# A helical minibinder against a VOC family protein

A tryptophan at the start of a proline-rich loop marks the binding site on this target, a VOC family protein from Pseudomonadota. The rest of the site is formed by strands bearing aromatic and methionine side chains, and by a stretch of short helices and loops.

Target sequence: MQLVSYLFFKNNAAEAFDFYAKCLGGKIAMKVTYGDMPESERVPAEMRNLVAHVQLAVGNAQLMGSDWCPPGDGTPYPGIHGSRVCLVVDSPEEAERVFKALSAGGEVMMPIAETSWSLRFGMFTDRYGAHWMVNCNRPA

Starting binder, 83 residues: PSLSEFLNEIREALAEVLSSKDDIEDLVSLFEKAGTDPEKLEANAIHTRPQLFALAGLSKSVKEINDVIKKIFKAIDDFLASQ

Structure prediction before any mutation:
Amino acid sequence: MQLVSYLFFKNNAAEAFDFYAKCLGGKIAMKVTYGDMPESERVPAEMRNLVAHVQLAVGNAQLMGSDWCPPGDGTPYPGIHGSRVCLVVDSPEEAERVFKALSAGGEVMMPIAETSWSLRFGMFTDRYGAHWMVNCNRPA
Amino acid sequence: PSLSEFLNEIREALAEVLSSKDDIEDLVSLFEKAGTDPEKLEANAIHTRPQLFALAGLSKSVKEINDVIKKIFKAIDDFLASQ
């Protein structure tokens, strides 16, 4: 069994996932666009370069996402709300590095710091609107 | 094909990659709401592909998902031609 977060973006998932791969030392395991689908001539031309699905691998963990495609009822892009991806890292130094890299150009809610319950904890929204927390657990 | 037969074709195609009845019916309902509007039906087919990746992408291949999308487009074409 695997649990994986799936993020929807307005139109910049390709850029976001390249950024995540760089920041986290991960690799894009798969990316398909709307232009890659069967019958792609039926896809509006402005959508064909947008991401229909992308997978990022970071060690044994994965993150997935796509650019929002409105259904026929026209449901608009909802944004990312009510959730955060939590990065659990092995050292305070890695926690500070990852926080600095991912939060660049975004909005910091809690600066990365030691707390009573964590060696390093921080929360931010990145430049693409995804919400994160970084946590380095105290030793058991 | 009737609306009911069309929706059953969509349902059967989705069942090739999805196992949750609720997920299948959520997607089928989009096609039901579209009626015979070609723009809405096509938008639903395009929308369905990333939804299949979100719901089944860890267990199903790109080819398996694409094959379902081909069947959905064919079902749309057959349905509209009969209207």

All structures and binding effects described here were predicted by computation, and none was measured.

The starting binder engaged mainly through its third helix. Its Ile46 lay among target Tyr34, Met37, Val43 and Cys69, its His47 met the proline-rich loop, and its Phe53 rested on the strands. The fourth helix covered target Met37 through Glu39, while binder Glu42 and Asp77 formed salt bridges with target Arg42. Each step tested a mutation against the reference, meaning the best design up to that point.

## Step 1: A43L

A43L was predicted to be harmless but offered no gain, and was not kept. In the third helix, Ala43 had only grazed target Pro70, Pro71 and Gly72. Leucine made fuller contact with Gly72, which apparently counted for little.

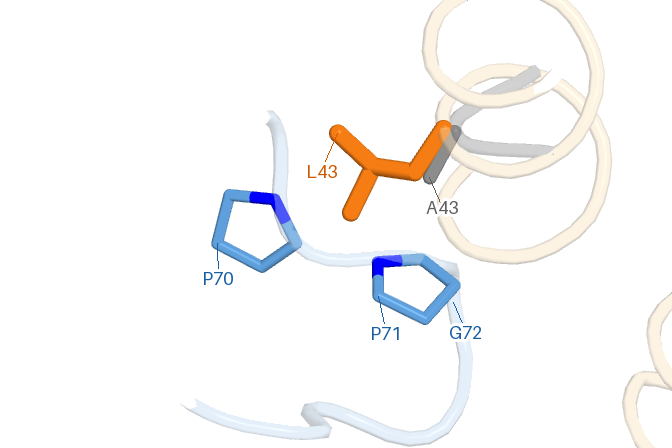
A43L beside target Pro70, Pro71 and Gly72, with the old side chain gray, the new one orange and target residues blue. Here and below, any dashes link polar atoms that lie close in one sampled model; the text counts only contacts that most of the models share.

## Step 2: I69M

With I69M, in the fourth helix, the ranking hardly moved and the reference stood. Isoleucine and methionine alike only brushed target Met37, suggesting a peripheral position.

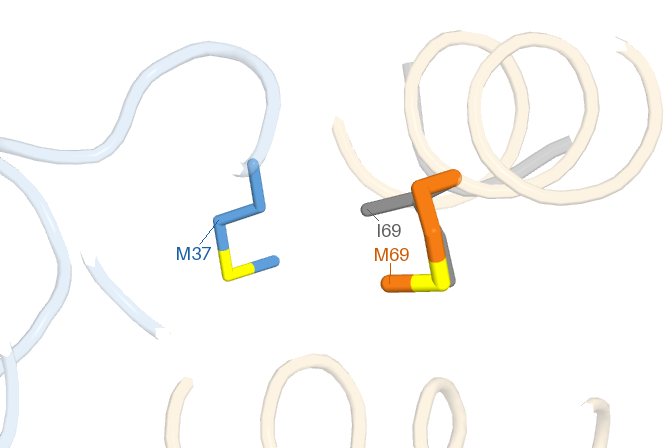
I69M near target Met37.

## Step 3: I46W

I46W ranked far lower and was discarded. Tryptophan kept isoleucine's contacts with target Tyr34, Met37 and Val43, but left Cys69 for Arg42 and Met47. Among other shifts, binder Phe53 lost target Val32 and binder Phe73 lost Met37. The large ring probably could not fit without disturbing neighboring contacts.

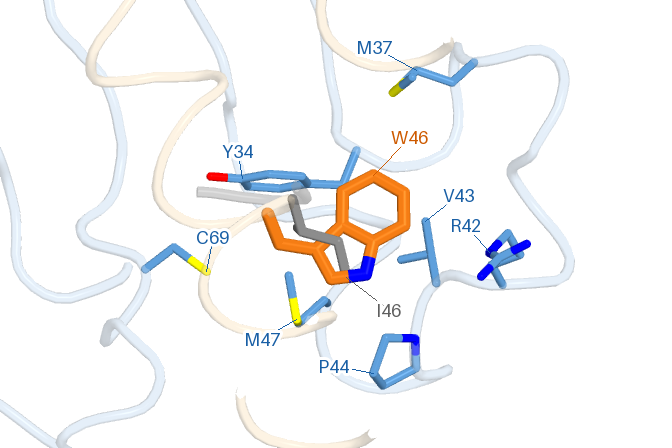
I46W among target Tyr34, Met37, Arg42, Val43, Met47 and Cys69.

## Step 4: H47Y

The predicted effect of H47Y was neutral, so histidine stayed. His47 had hydrogen-bonded to the backbone of target Cys69 and leaned against Pro71. Tyrosine gave up that bond but lay against Trp68, Cys69 and Pro71, and this ring packing may have compensated.

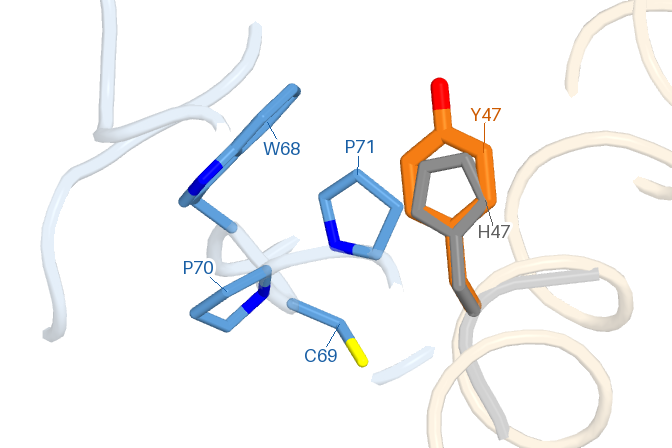
H47Y along target Trp68, Cys69, Pro70 and Pro71.

## Step 5: H47I

Predicted affinity was much lower with H47I, which was dropped. Isoleucine touched target Cys69 and Pro71 without the hydrogen bond, and binder Leu30 parted from Pro71. Since tyrosine had managed without the bond, the absence of a flat ring probably mattered too.

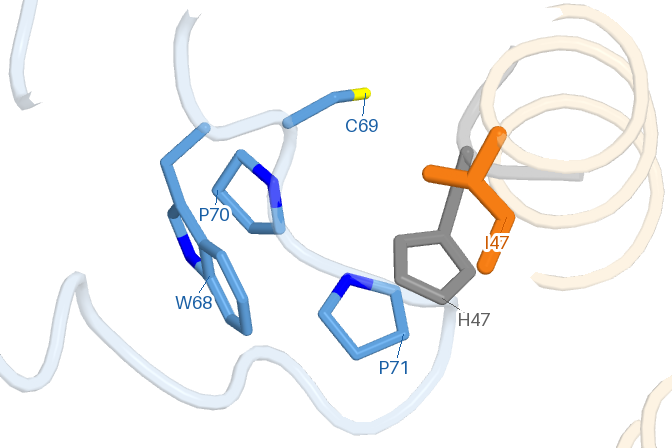
H47I beside the target loop from Trp68 to Pro71.

## Step 6: I46R

I46R ranked worse, and isoleucine remained. Arginine still met target Met37 and Val43, reached Pro44 and hydrogen-bonded to the backbone of Arg42, but abandoned Tyr34 and Cys69. The polar contact seemed a poor exchange for that hydrophobic packing.

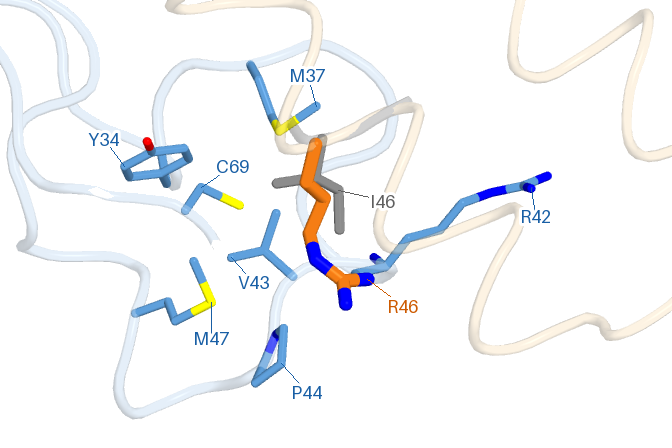
I46R with target Tyr34, Met37, Arg42, Val43, Pro44 and Cys69.

## Step 7: H47M

H47M was predicted to be very harmful and was set aside. Like isoleucine, methionine contacted target Cys69 and Pro71, while the backbone hydrogen bond and binder Leu30's contact with Pro71 disappeared. A flexible chain appeared no better than a branched one at replacing a ring.

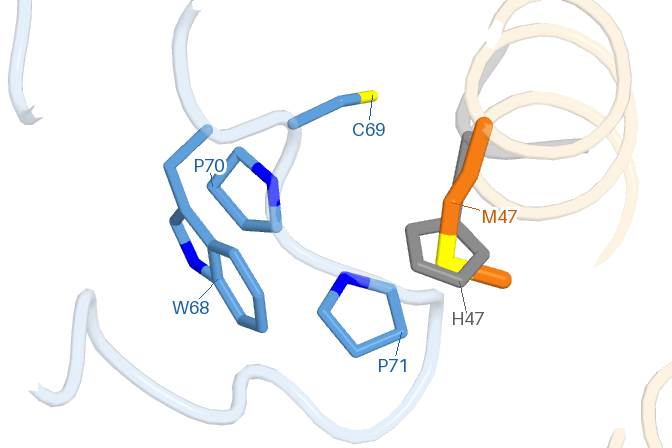
H47M next to target Trp68, Cys69 and Pro71.

## Step 8: R49K

R49K, in the third helix, ranked about level with the reference and was not adopted. Lysine preserved arginine's contact with target Met37 but not its hydrogen bond to the Thr33 backbone. That bond therefore looked dispensable.

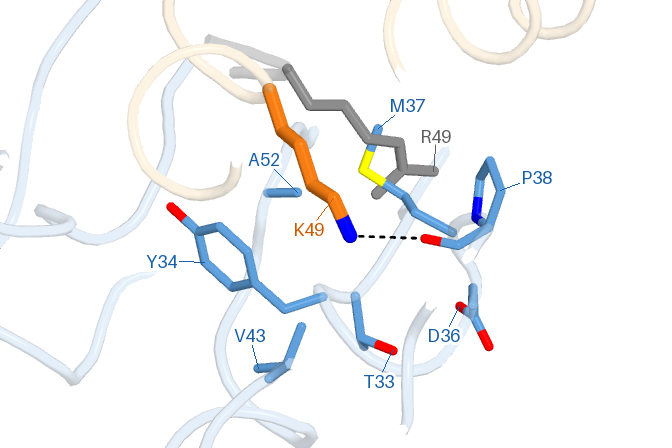
R49K near target Thr33, Tyr34, Asp36 and Met37.

## Step 9: P50M

P50M ranked higher and became the reference. Binder Pro50 had touched only target Tyr34, whereas methionine also reached Phe8, Trp68 and Cys69. Its pliable, nonpolar chain probably filled space among these aromatic residues. Removing a proline may also have favored the third helix, although the two effects were not separated.

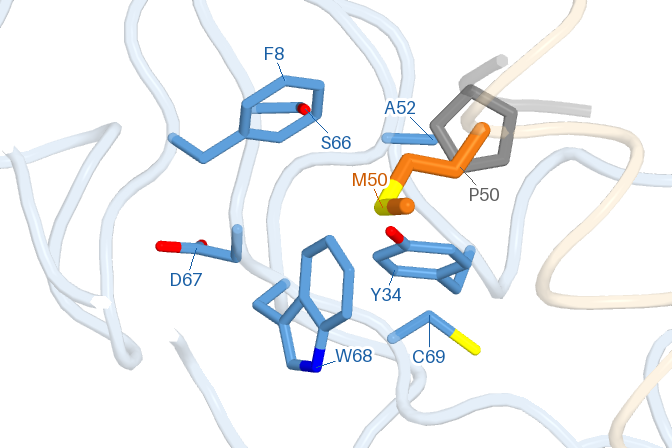
P50M amid target Phe8, Tyr34, Trp68 and Cys69.

## Step 10: I46R

Tried with Met50 in place, I46R had a negative predicted effect and was rejected. Arginine again exchanged target Tyr34 and Cys69 for Pro44 and a backbone bond to Arg42, this time losing Met37 as well. The repetition strengthened the case for a compact hydrophobic residue here.

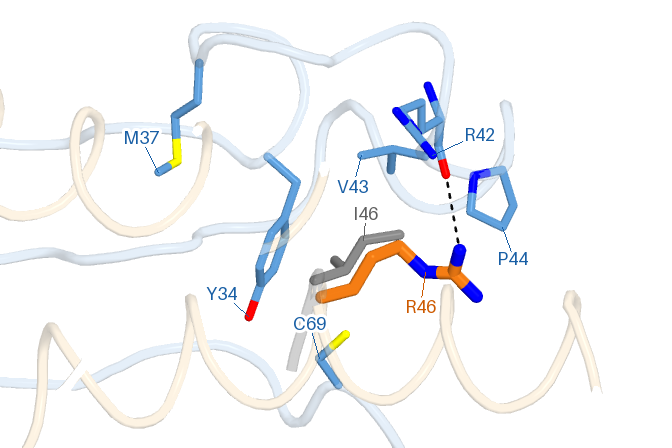
I46R among target Tyr34, Met37, Arg42, Pro44 and Cys69.

## Step 11: F73V

F73V lowered predicted affinity and was not kept. From the fourth helix, Phe73 had spanned target Met37, Glu39 and Arg42. Valine reached only Arg42 and was presumably too short to cover the patch, even though binder Ile69 now met Met37.

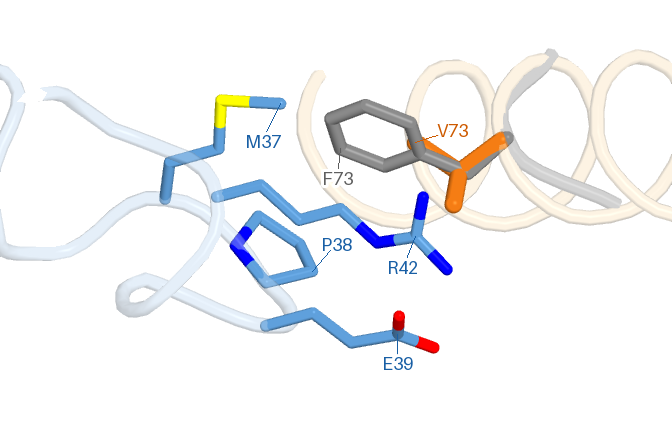
F73V opposite target Met37, Pro38, Glu39 and Arg42.

## Step 12: K70I

K70I left predicted affinity essentially unchanged, and the reference held. Both side chains rested on target Pro38 from the fourth helix, so this contact did not seem to need a charge.

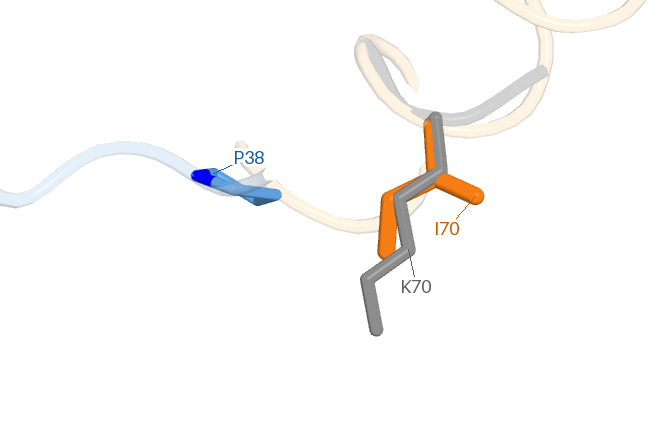
K70I beside target Pro38.

## Step 13: K40Q

K40Q was predicted to be neither helpful nor harmful, and lysine stayed. At this early position in the third helix, glutamine touched target Gly72 just as lysine had, suggesting little role for the charge.

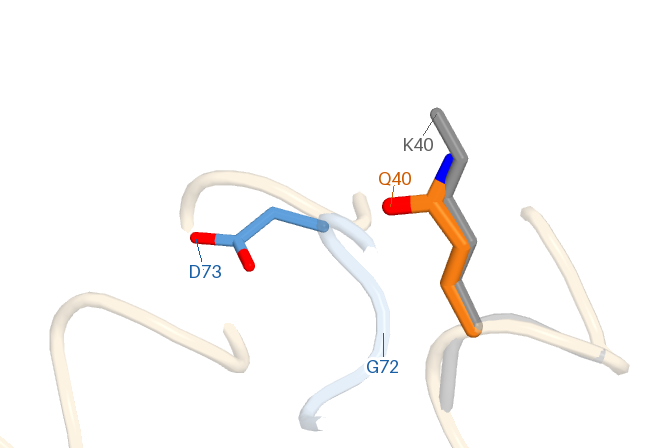
K40Q near target Gly72 and Asp73.

## Step 14: M50F

M50F ranked far worse, leaving methionine in place. Phenylalanine retained target Phe8, Tyr34, Trp68 and Cys69 and added Ser66. However, binder His47 lost Trp68, and the salt bridge between binder Lys33 and target Asp73 broke. The rigid ring may have crowded the pocket and disturbed the fit along the adjoining loop.

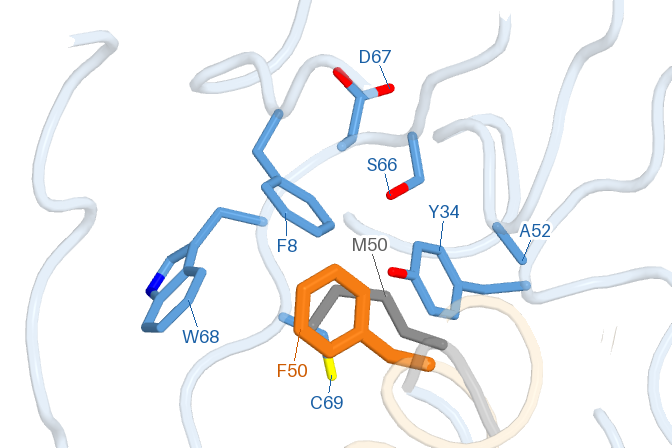
M50F with target Phe8, Tyr34, Ser66, Trp68 and Cys69.

## Step 15: F53I

The predicted effect of F53I was strongly negative, and it was discarded. In the reference, Phe53 lay on target Val32, Ala52 and His53. Isoleucine traded Val32 for Met37, while binder Arg49 moved its hydrogen bond from the backbone of target Thr33 to that of Pro38. A broad aromatic face probably suited the strands better than a branched chain.

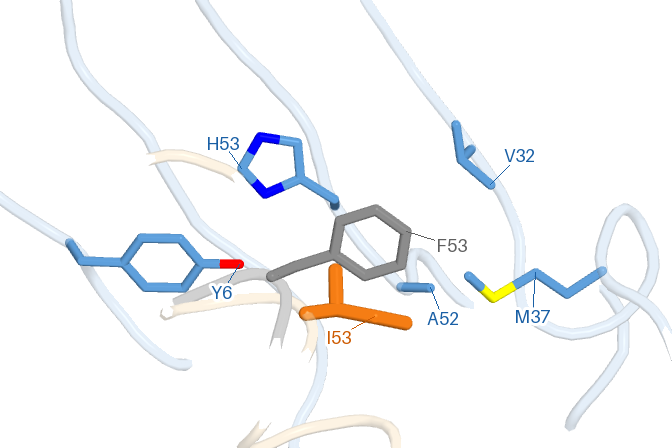
F53I over target Val32, Met37, Ala52 and His53.

## Step 16: R49K

R49K, now alongside Met50, ranked about the same and was not carried forward. Lysine hydrogen-bonded to the backbone at target Tyr34 and Asp36 as well as Thr33, and touched Tyr34 and Ala52 instead of Met37. The added bonds may have gained little over the bonds to water they would replace.

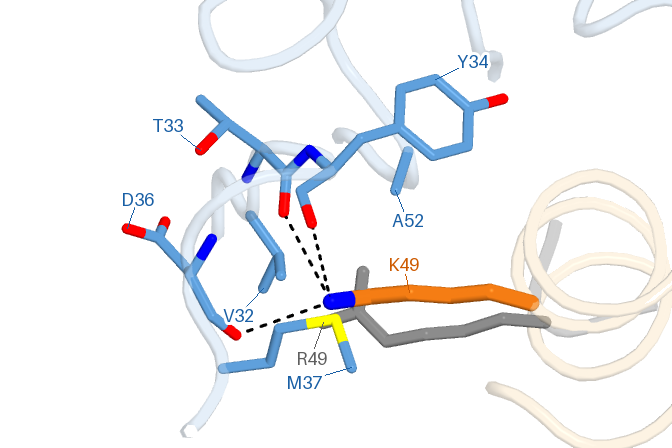
R49K beside target Thr33, Tyr34, Asp36, Met37 and Ala52.

## Step 17: M50K

M50K was predicted to be harmful and was dropped. Lysine reached target Phe8, Tyr34, Ser66 and Cys69, but neither it nor binder His47 kept contact with Trp68. Though long and flexible like methionine, it probably paid a price for bringing a charge into largely nonpolar surroundings.

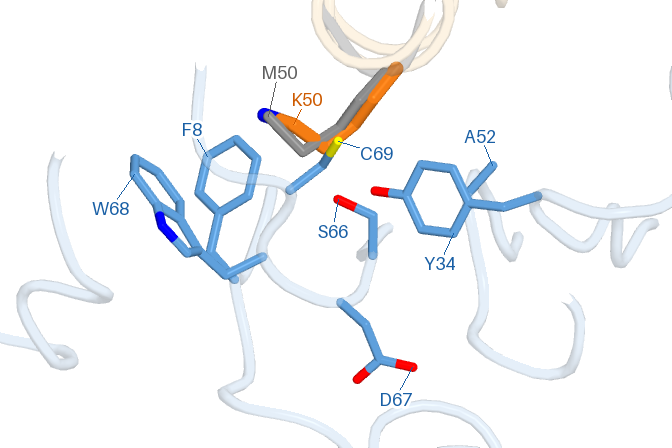
M50K among target Phe8, Tyr34, Ser66, Trp68 and Cys69.

## Step 18: R49Y

Predicted affinity was higher with R49Y, which became the reference. Tyrosine gave up arginine's hydrogen bond to target Thr33, kept Met37 and gained Val32 and Ala52. Taken with the neutral lysine results, this suggested that covering the nonpolar patch with a ring was worth more than bonding to the nearby backbone.

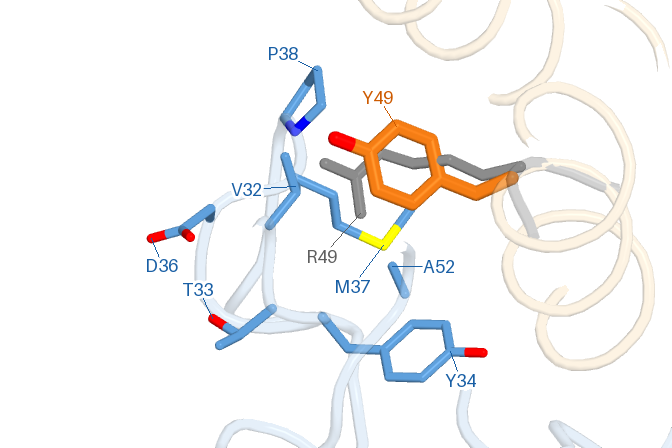
R49Y against target Val32, Thr33, Met37 and Ala52.

## The resulting design

The best design of the series was P50M+R49Y. It ranked far better than the start, and its interface was predicted with confidence.

Final sequence: PSLSEFLNEIREALAEVLSSKDDIEDLVSLFEKAGTDPEKLEANAIHTYMQLFALAGLSKSVKEINDVIKKIFKAIDDFLASQ

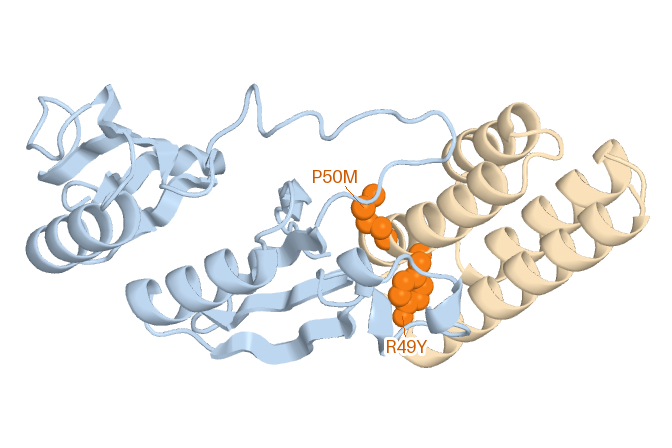
The whole final complex, with the target pale blue, the binder pale orange and the side chains changed by P50M+R49Y as orange spheres.

## What this target wants from a binder

The predictions favored a closely fitted, mostly hydrophobic face on the binder's third helix. They preferred a compact isoleucine at position 46 against target Tyr34 and Cys69, and a ring at 47, histidine or tyrosine, along the proline-rich loop. Position 49 did best with tyrosine over target Val32, Met37 and Ala52, and position 50 with flexible, uncharged methionine among Phe8, Tyr34 and Trp68. Phenylalanine was favored at 53, on the strands, and at 73, where the fourth helix met target Met37, Glu39 and Arg42.

The changes to avoid, by these predictions, were bulky rings or positive charges at 46 and 50, and non-aromatic replacements at 47, 53 and 73. Binder positions 40, 43, 69 and 70 were indifferent to the mutations tried. Extra hydrogen bonds to the target backbone brought no predicted gain, and added contacts appeared to help only when the side chain matched the shape and polarity of its surroundings.